The binder covers a patch of loops and short helices, rich in aromatic side chains and edged with charged ones, on the Pim-2-like serine/threonine kinase of Pseudorasbora parva. It is a 77-residue minibinder that meets this surface mainly through its second and third helices. Every structure and binding outcome described here is computed rather than measured.

Target sequence: MEFPEPCMSLRDYIVRKPVLYEPTAQFIMRQALLAVQVCIKHGVFHNGIHAQNFLLNERTLELKLIDFGCGQLFSSDGYESKTYVGLPYYYPPEVLTEPRFHAIPANVWALGVLLYTMVHVSHPFANWKEIRRAKIPFLYYHLSNKYRDLICQCLARDPTKRPTLEQMSQHKWMR

Starting binder, the first lead: DDDDDDEIEEKMLKIAEKVWKKSGSKSPRLYRKFRSVARDFFRMMRNDDDDDVDDDDVELALRLLRRYLTRVAKALQ

Structure prediction before any mutation:
């Protein structure tokens, strides 16, 4: 399916237009979350949820998830951490510290990193040591409490404390 | 130290080149993307400027990098 011009990766858009206003970030994140929910609903775990795998139409802000070639069959039993496929800035801490990880908490973590990056431009964690600590550096005081709360939920160090995709969609910042 | 870091980074860049060549791509843009990703893996596995890198983390980063780039290259075929 052809994506209308002009378009670019979401990563390129973020870098070019830093410090997105929260309403713009909300519109983009609703679409990113929906794309992940659709993947899971069809039995697919998309390993590559990061800004470079979304195409954005610059005029409409319509978003499309791409590069399903890294996708795997969804498994409720989880996956071996050594088989994780993704960009290193998006690695959830359990991939680095535990022998196994699970699809939904890993996707929620990746969406949290994406959400942070859309507003801060920088990634929340500069290296794997910082990911293992999961201490979130909020750089701007003007950002809403709802935004900060959603990020804290998605980037919980303990994957069992992260929201489900449905809980994320019902969060006050996402509505 | 600096010599060890240079060796590790070069190993990661060689992985990017090898996977790019094996893919059959002639795209310089894809090659630059693979090298950029390799540098990201190198940067992320390091703890800070002065700390020595754990050999287990080096081996993990090399395997994860190769796996990632191989899957991306396959998806483009």
């Amino acid at each position: 399916m052809e994506f209308p011009e002009p378009c670019m990766s979401l990563r390129d858009y973020i870098v070019r237009k830093p410090v997105l206003y929260e309403p713009t970030a909300q519109f983009i994140m609703r679409q990113a979350l929906l794309a992940v929910q659709v993947c899971i609903k069809h039995g697919v775990f998309h390993n590559g949820i990061h800004a470079q795998n979304f195409l954005l139409n610059e005029r409409t802000l319509e978003l499309k998830l791409i590069d399903f070639g890294c996708g795997q069959l969804f498994s409720s039993d989880g996956y071996e951490s050594k088989t994780y496929v993704g960009l290193p800035y998006y690695y959830p801490p359990e991939v680095l510290t535990e022998p196994r990880f699970h699809a939904i908490p890993a996707n929620v973590w990746a969406l949290g990193v994406l959400l942070y990056t859309m507003v801060h431009v920088s990634h929340p964690f500069a290296n794997w040591k910082e990911i293992r600590r999961a201490k979130i550096p909020f750089l701007y005081y003007h950002l809403s409490n709802k935004y900060r709360d959603l990020i804290c939920q998605c980037l919980a160090r303990d994957p069992t404390k992260r929201p489900t995709l449905e809980q994320m969609s019902q969060h006050k910042w996402m509505r | 130290d600096d010599d060890d870091d240079d060796e590790i980074e070069e190993k990661m860049l060689k992985i990017a080149e090898k996977v790019w060549k094996k893919s059959g791509s002639k795209s310089p843009r894809l090659y630059r993307k693979f090298r950029s990703v390799a540098r990201d893996f190198f940067r992320m596995m390091r703890n800070d400027d002065d700390d020595d890198v754990d050999d287990d983390d080096v081996e993990l980063a090399l395997r994860l990098l190769r796996r990632y780039l191989t899957r991306v290259a396959k998806a483009l075929q």

Substitutions always refer to the binder, and each variant is compared with the current lead, the best design so far.

## Variant 1

In a word, predicted binding with A61->L and Y68->L is worse, by a wide margin. In the lead, these helix 3 residues rest against target W128 and the target's V85–L87 loop, respectively. The variant has no reliable docked position. Leucine may crowd the space that alanine fills, or cover the loop less well than tyrosine.

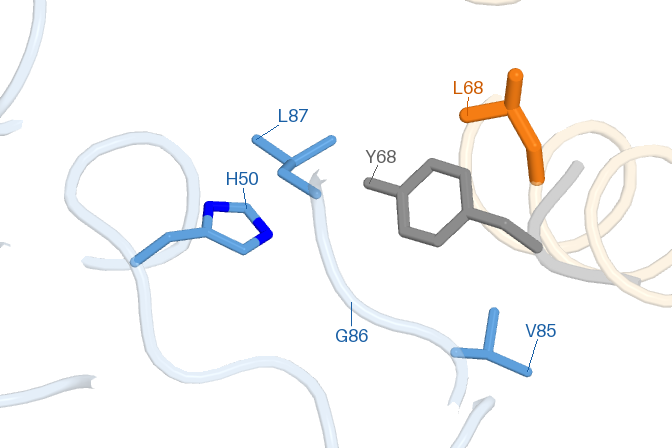
Y68->L beside target V85, G86 and L87, with the old side chain gray, the new one orange and target residues blue. These views use one predicted model apiece and draw its polar contacts as dashes; the discussion ignores those that don't recur across predictions.

## Variant 2

With M45->F and L60->N, the predicted interaction is severely undermined. Binder M45, in helix 2, lies against target W128, which L60 in helix 3 only grazes. No dependable complex emerges. A rigid ring and a polar amide may each be a poor neighbor for this tryptophan.

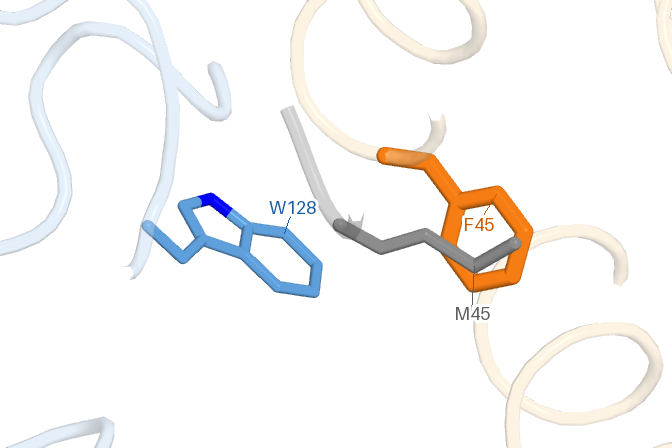
M45->F beside target W128.

## Variant 3

Following R46->G and Y68->N, the complex shows greatly impaired predicted binding, and its arrangement becomes uncertain. Binder loop residue R46 only brushes target N127 in the lead, whereas Y68 covers target V85, G86 and L87. A small polar side chain on that nonpolar stretch is a plausible cause, although glycine could also loosen the binder's loop.

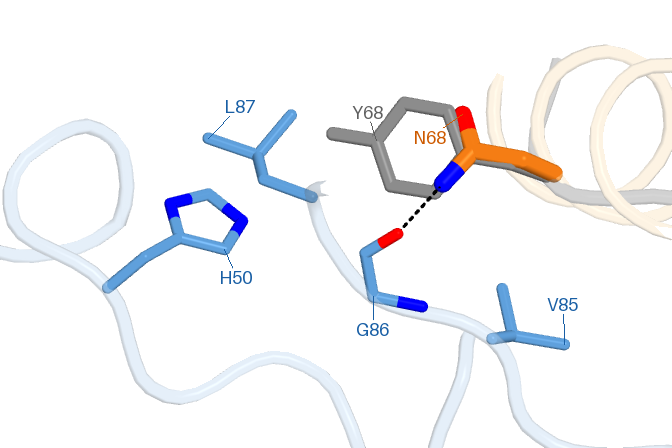
Y68->N with target H50, V85, G86 and L87.

## Variant 4

Predicted binding of the M44->L, D57->I variant is heavily impaired. In the lead, binder M44 in helix 2 nestles among target P88, Y89, A126, N127 and W128, sharing a backbone hydrogen bond with W128. D57 in helix 3 forms a salt bridge with target R132. Isoleucine cannot make that bridge, and branched leucine may fit less well than flexible methionine. Either could explain why the variant lacks a reliable placement.

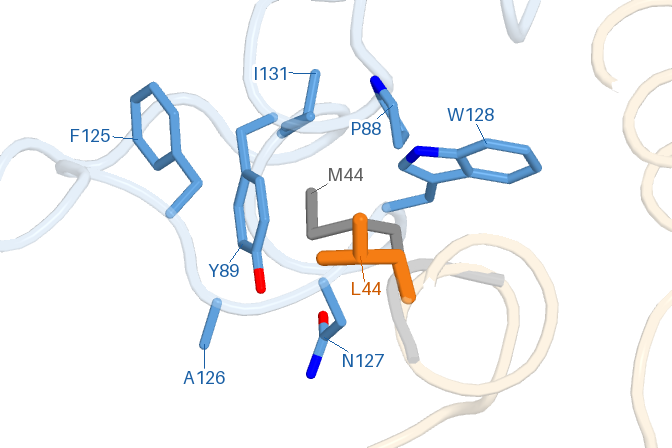
M44->L among target P88, Y89, A126, N127 and W128.

## Variant 5

For R46->F and R67->M, the predicted result is far worse, with no well-defined complex. Binder R67 in helix 3 normally lies along target T83 and V85, while R46 is peripheral. Both substitutions remove positive charge and hydrogen-bond donors, but the lead's contacts do not explain so large a loss.

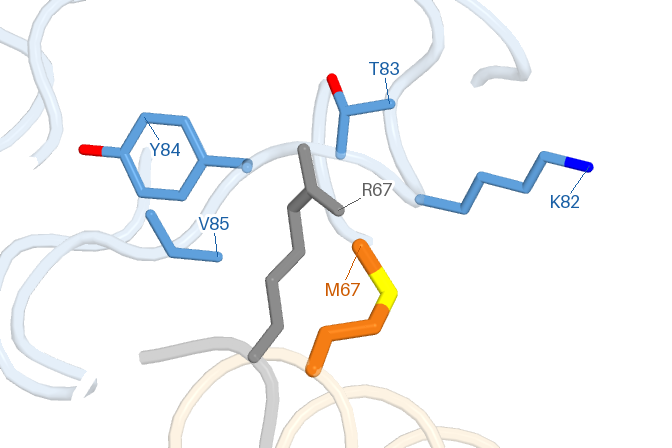
R67->M near target K82, T83, Y84 and V85.

## Variant 6

Together, F41->L and M44->E sharply undermine the modelled interaction. In the lead, binder F41 in helix 2 meets target P88, Y91 and W128, and M44 occupies the adjoining site. The variant cannot be placed with confidence. Losing an aromatic ring while putting a charge into largely nonpolar surroundings probably weakens the center of the interface.

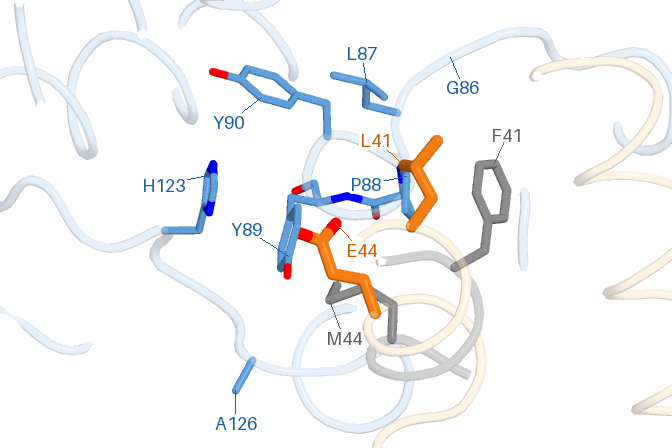
M44->E and F41->L, overlaid on the lead's pose, near target L87, P88, Y89 and A126.

## Variant 7

After F41->L and L60->Q, predicted binding is again much poorer, and the docking is uncertain. Binder F41 and L60 both border target W128 in the lead, L60 only lightly. Leucine at 41 has now fared badly with different partners, suggesting that the ring matters. However, polar residues at 60 have an equally poor showing.

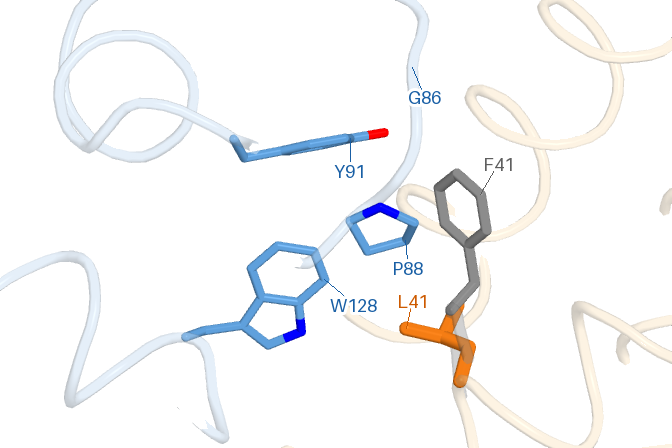
F41->L with target G86, P88, Y91 and W128.

## Variant 8

In binding terms, the L64->F, V72->K variant is predicted to be improved, and it becomes the current lead. Both positions are in helix 3. Where binder L64 met target Y91, phenylalanine also reaches target K82 and V95. Binder V72 only skimmed target C70, whereas lysine forms a salt bridge with target D67. Wider nonpolar coverage and charge pairing may both contribute, and their effects are not separated.

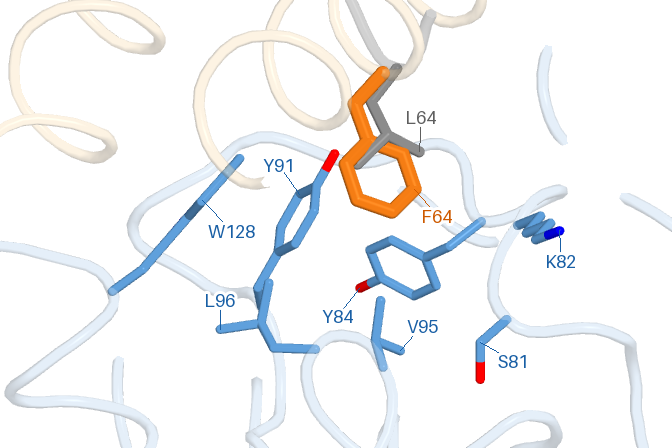
L64->F among target S81, K82, Y91, V95 and W128.

## Variant 9

The prediction for D5->V, V37->R and M45->I is, in a word, better, and all three are carried into the new lead. Binder M45 had only slight contact with target W128 in the preceding lead, and isoleucine now sits against that ring. R37 in helix 2 keeps valine's contact with target L87, plausibly through its hydrocarbon stem. Position 5, in helix 1, has no lasting target contact before or after.

Elsewhere, binder D40 gains contact with target P88, F64 reaches target S81, and R46 makes a backbone hydrogen bond to target N127. The interface seems to settle more closely, though no single substitution can be credited.

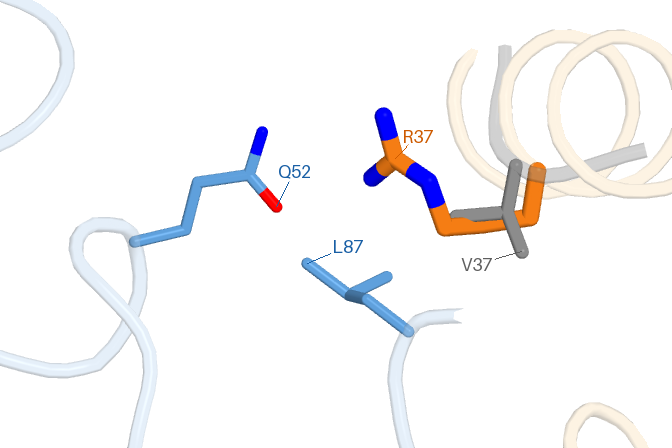
V37->R beside target Q52 and L87.

## Variant 10

Owing to F41->H, T70->E and R71->A, the predicted interaction is weakened. Binder H41 keeps target P88 but loses Y91 and W128. In helix 3, A71 retains target V85 but gives up arginine's contact with target C70, including a hydrogen bond to its backbone. Binder position 70 makes no steady contact in either form.

Binder D40 also loses its hydrogen bond to target Y89, and Y68 slips off target G86 and L87, suggesting that the loosening spreads.

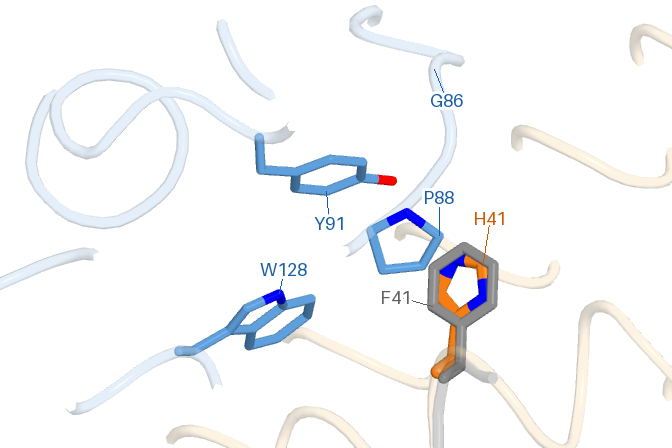
F41->H with target G86, P88, Y91 and W128.

## Variant 11

Following F41->H, D52->E and R71->A, the complex shows impaired predicted binding. Binder loop position 52 stays clear of the target. H41 again keeps only target P88, and A71 only target V85, while binder F64 loses target S81 and Y68 loses target G86. Histidine, smaller and more polar than phenylalanine, appears less able to span the target's aromatic cluster.

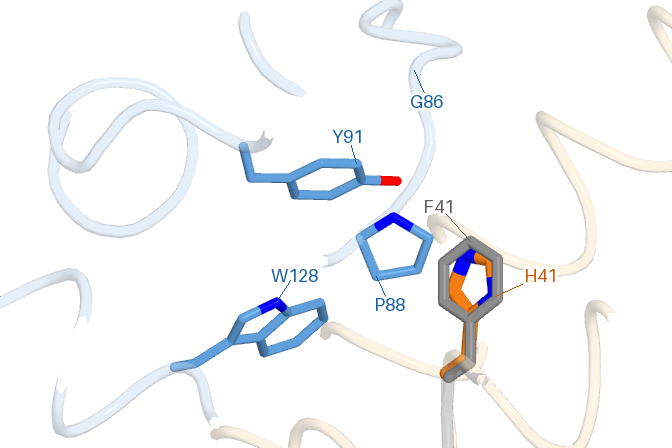
F41->H near target P88, Y91 and W128.

## Variant 12

Binding of the K33->E, F41->H, N47->D variant is predicted to be severely impaired, with no trustworthy docked position. In the lead, binder K33 in helix 2 has no stable target contact, and loop residue N47 only grazes target N127 and K129. The drop exceeds that of the earlier H41 variants even though R71 remains. Added negative charge on an already acidic binder may contribute, but the contacts leave this unexplained.

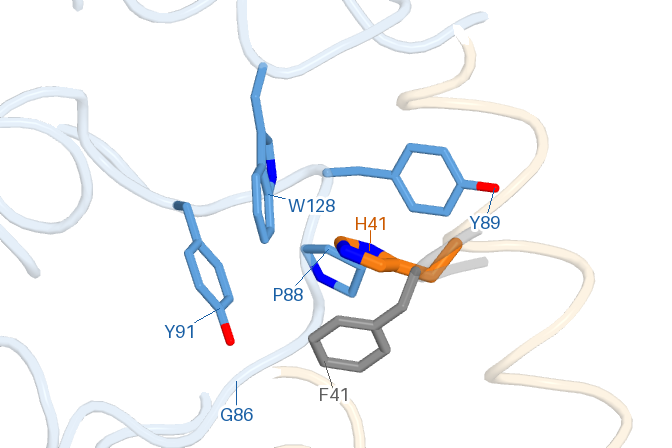
F41->H, overlaid on the lead's pose, with target P88, Y89, Y91 and W128.

## Variant 13

In short, I45->M with Y68->V is predicted to be far worse, and no reliable complex forms. In the lead, binder I45 contacts target W128, and Y68 covers target G86 and L87. Earlier leads docked with methionine at 45, so valine at 68 is the likelier cause. Like leucine and asparagine, it lacks tyrosine's reach and flat face.

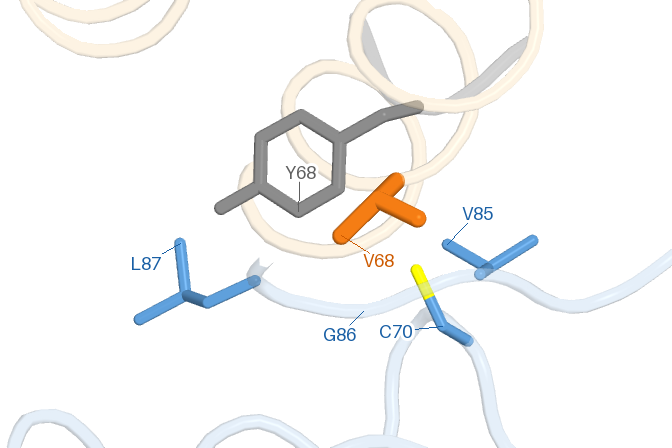
Y68->V, overlaid on the lead's pose, beside target C70, V85, G86 and L87.

## Variant 14

With F41->H, D54->S and R71->A, the modelled interaction is undermined. Binder loop position 54 makes no lasting contact either way. H41 retains only target P88, and A71 merely brushes target C70. Binder D40 loses its hydrogen bond to target Y89, and Y68 leaves target L87. Similar outcomes with different third substitutions implicate the H41 and A71 pair, without dividing the cost between them.

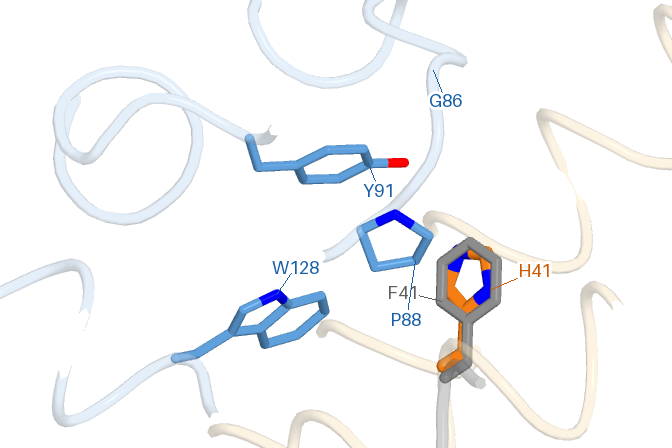
F41->H beside target G86, P88, Y91 and W128.

## Variant 15

After R37->G and F64->L, the complex shows weaker predicted binding. Glycine gives up the contact with target L87 and may destabilize binder helix 2. Binder L64 keeps target K82 and Y91 and touches W128, but loses S81 and V95. This fits a preference for phenylalanine at 64, although the glycine could also account for the decline.

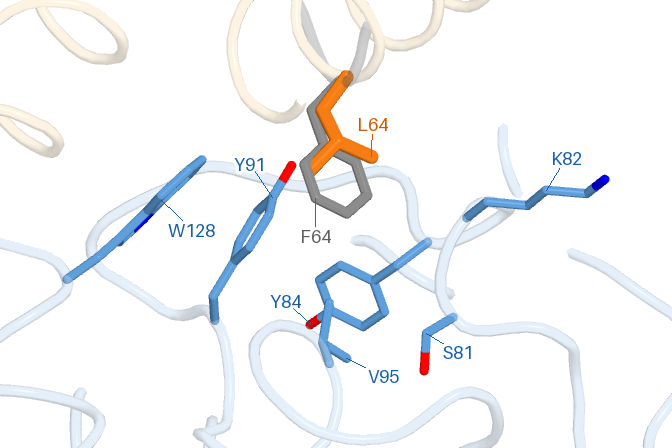
F64->L among target S81, K82, Y91, V95 and W128.

## What the predictions favor

The best design overall is variant 9, which carries D5->V, V37->R, M45->I, L64->F and V72->K. Its modelled interface is confident, and its predicted binding is far better than that of the starting binder.

Final sequence: DDDDVDEIEEKMLKIAEKVWKKSGSKSPRLYRKFRSRARDFFRMIRNDDDDDVDDDDVELALRFLRRYLTRKAKALQ

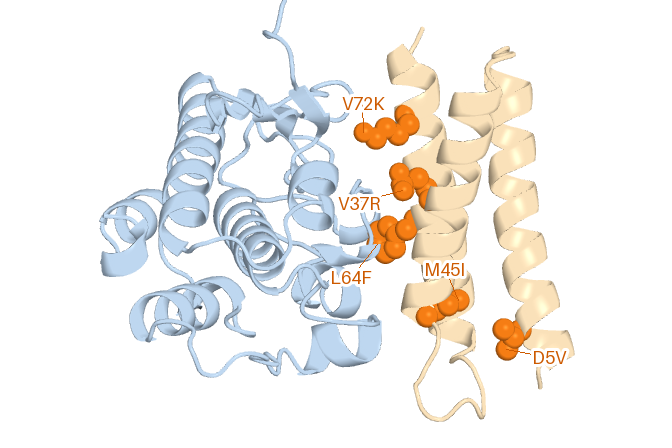
The whole final complex, with the target pale blue, the binder pale orange and side chains that differ from the start as orange spheres.

Because substitutions were always combined, preferences at single positions remain inferences. The predictions favor a nonpolar center around target P88, Y89, Y91 and W128. On the binder, this means phenylalanine at 41, flexible methionine at 44, and I45, L60 and small A61 against the tryptophan. Aromatic rings extend the coverage, with F64 reaching target K82 and V95 and Y68 lying over target G86 and L87. Position 37 suits a side chain able to reach target L87, as valine and arginine both do.

Around this center, the favored design has complementary polar groups. Binder D57 pairs with target R132, and K72 with target D67. Binder D40 and R43 hydrogen-bond to target Y89, while the long arginines R67 and R71 reach the backbone of target T83 and C70, respectively.

The predictions argue against smaller replacements for the rings at binder positions 41 and 68, polar or charged side chains at 44 and 60, added bulk at 45 or 61, and shortening R71 or removing the side chain at 37.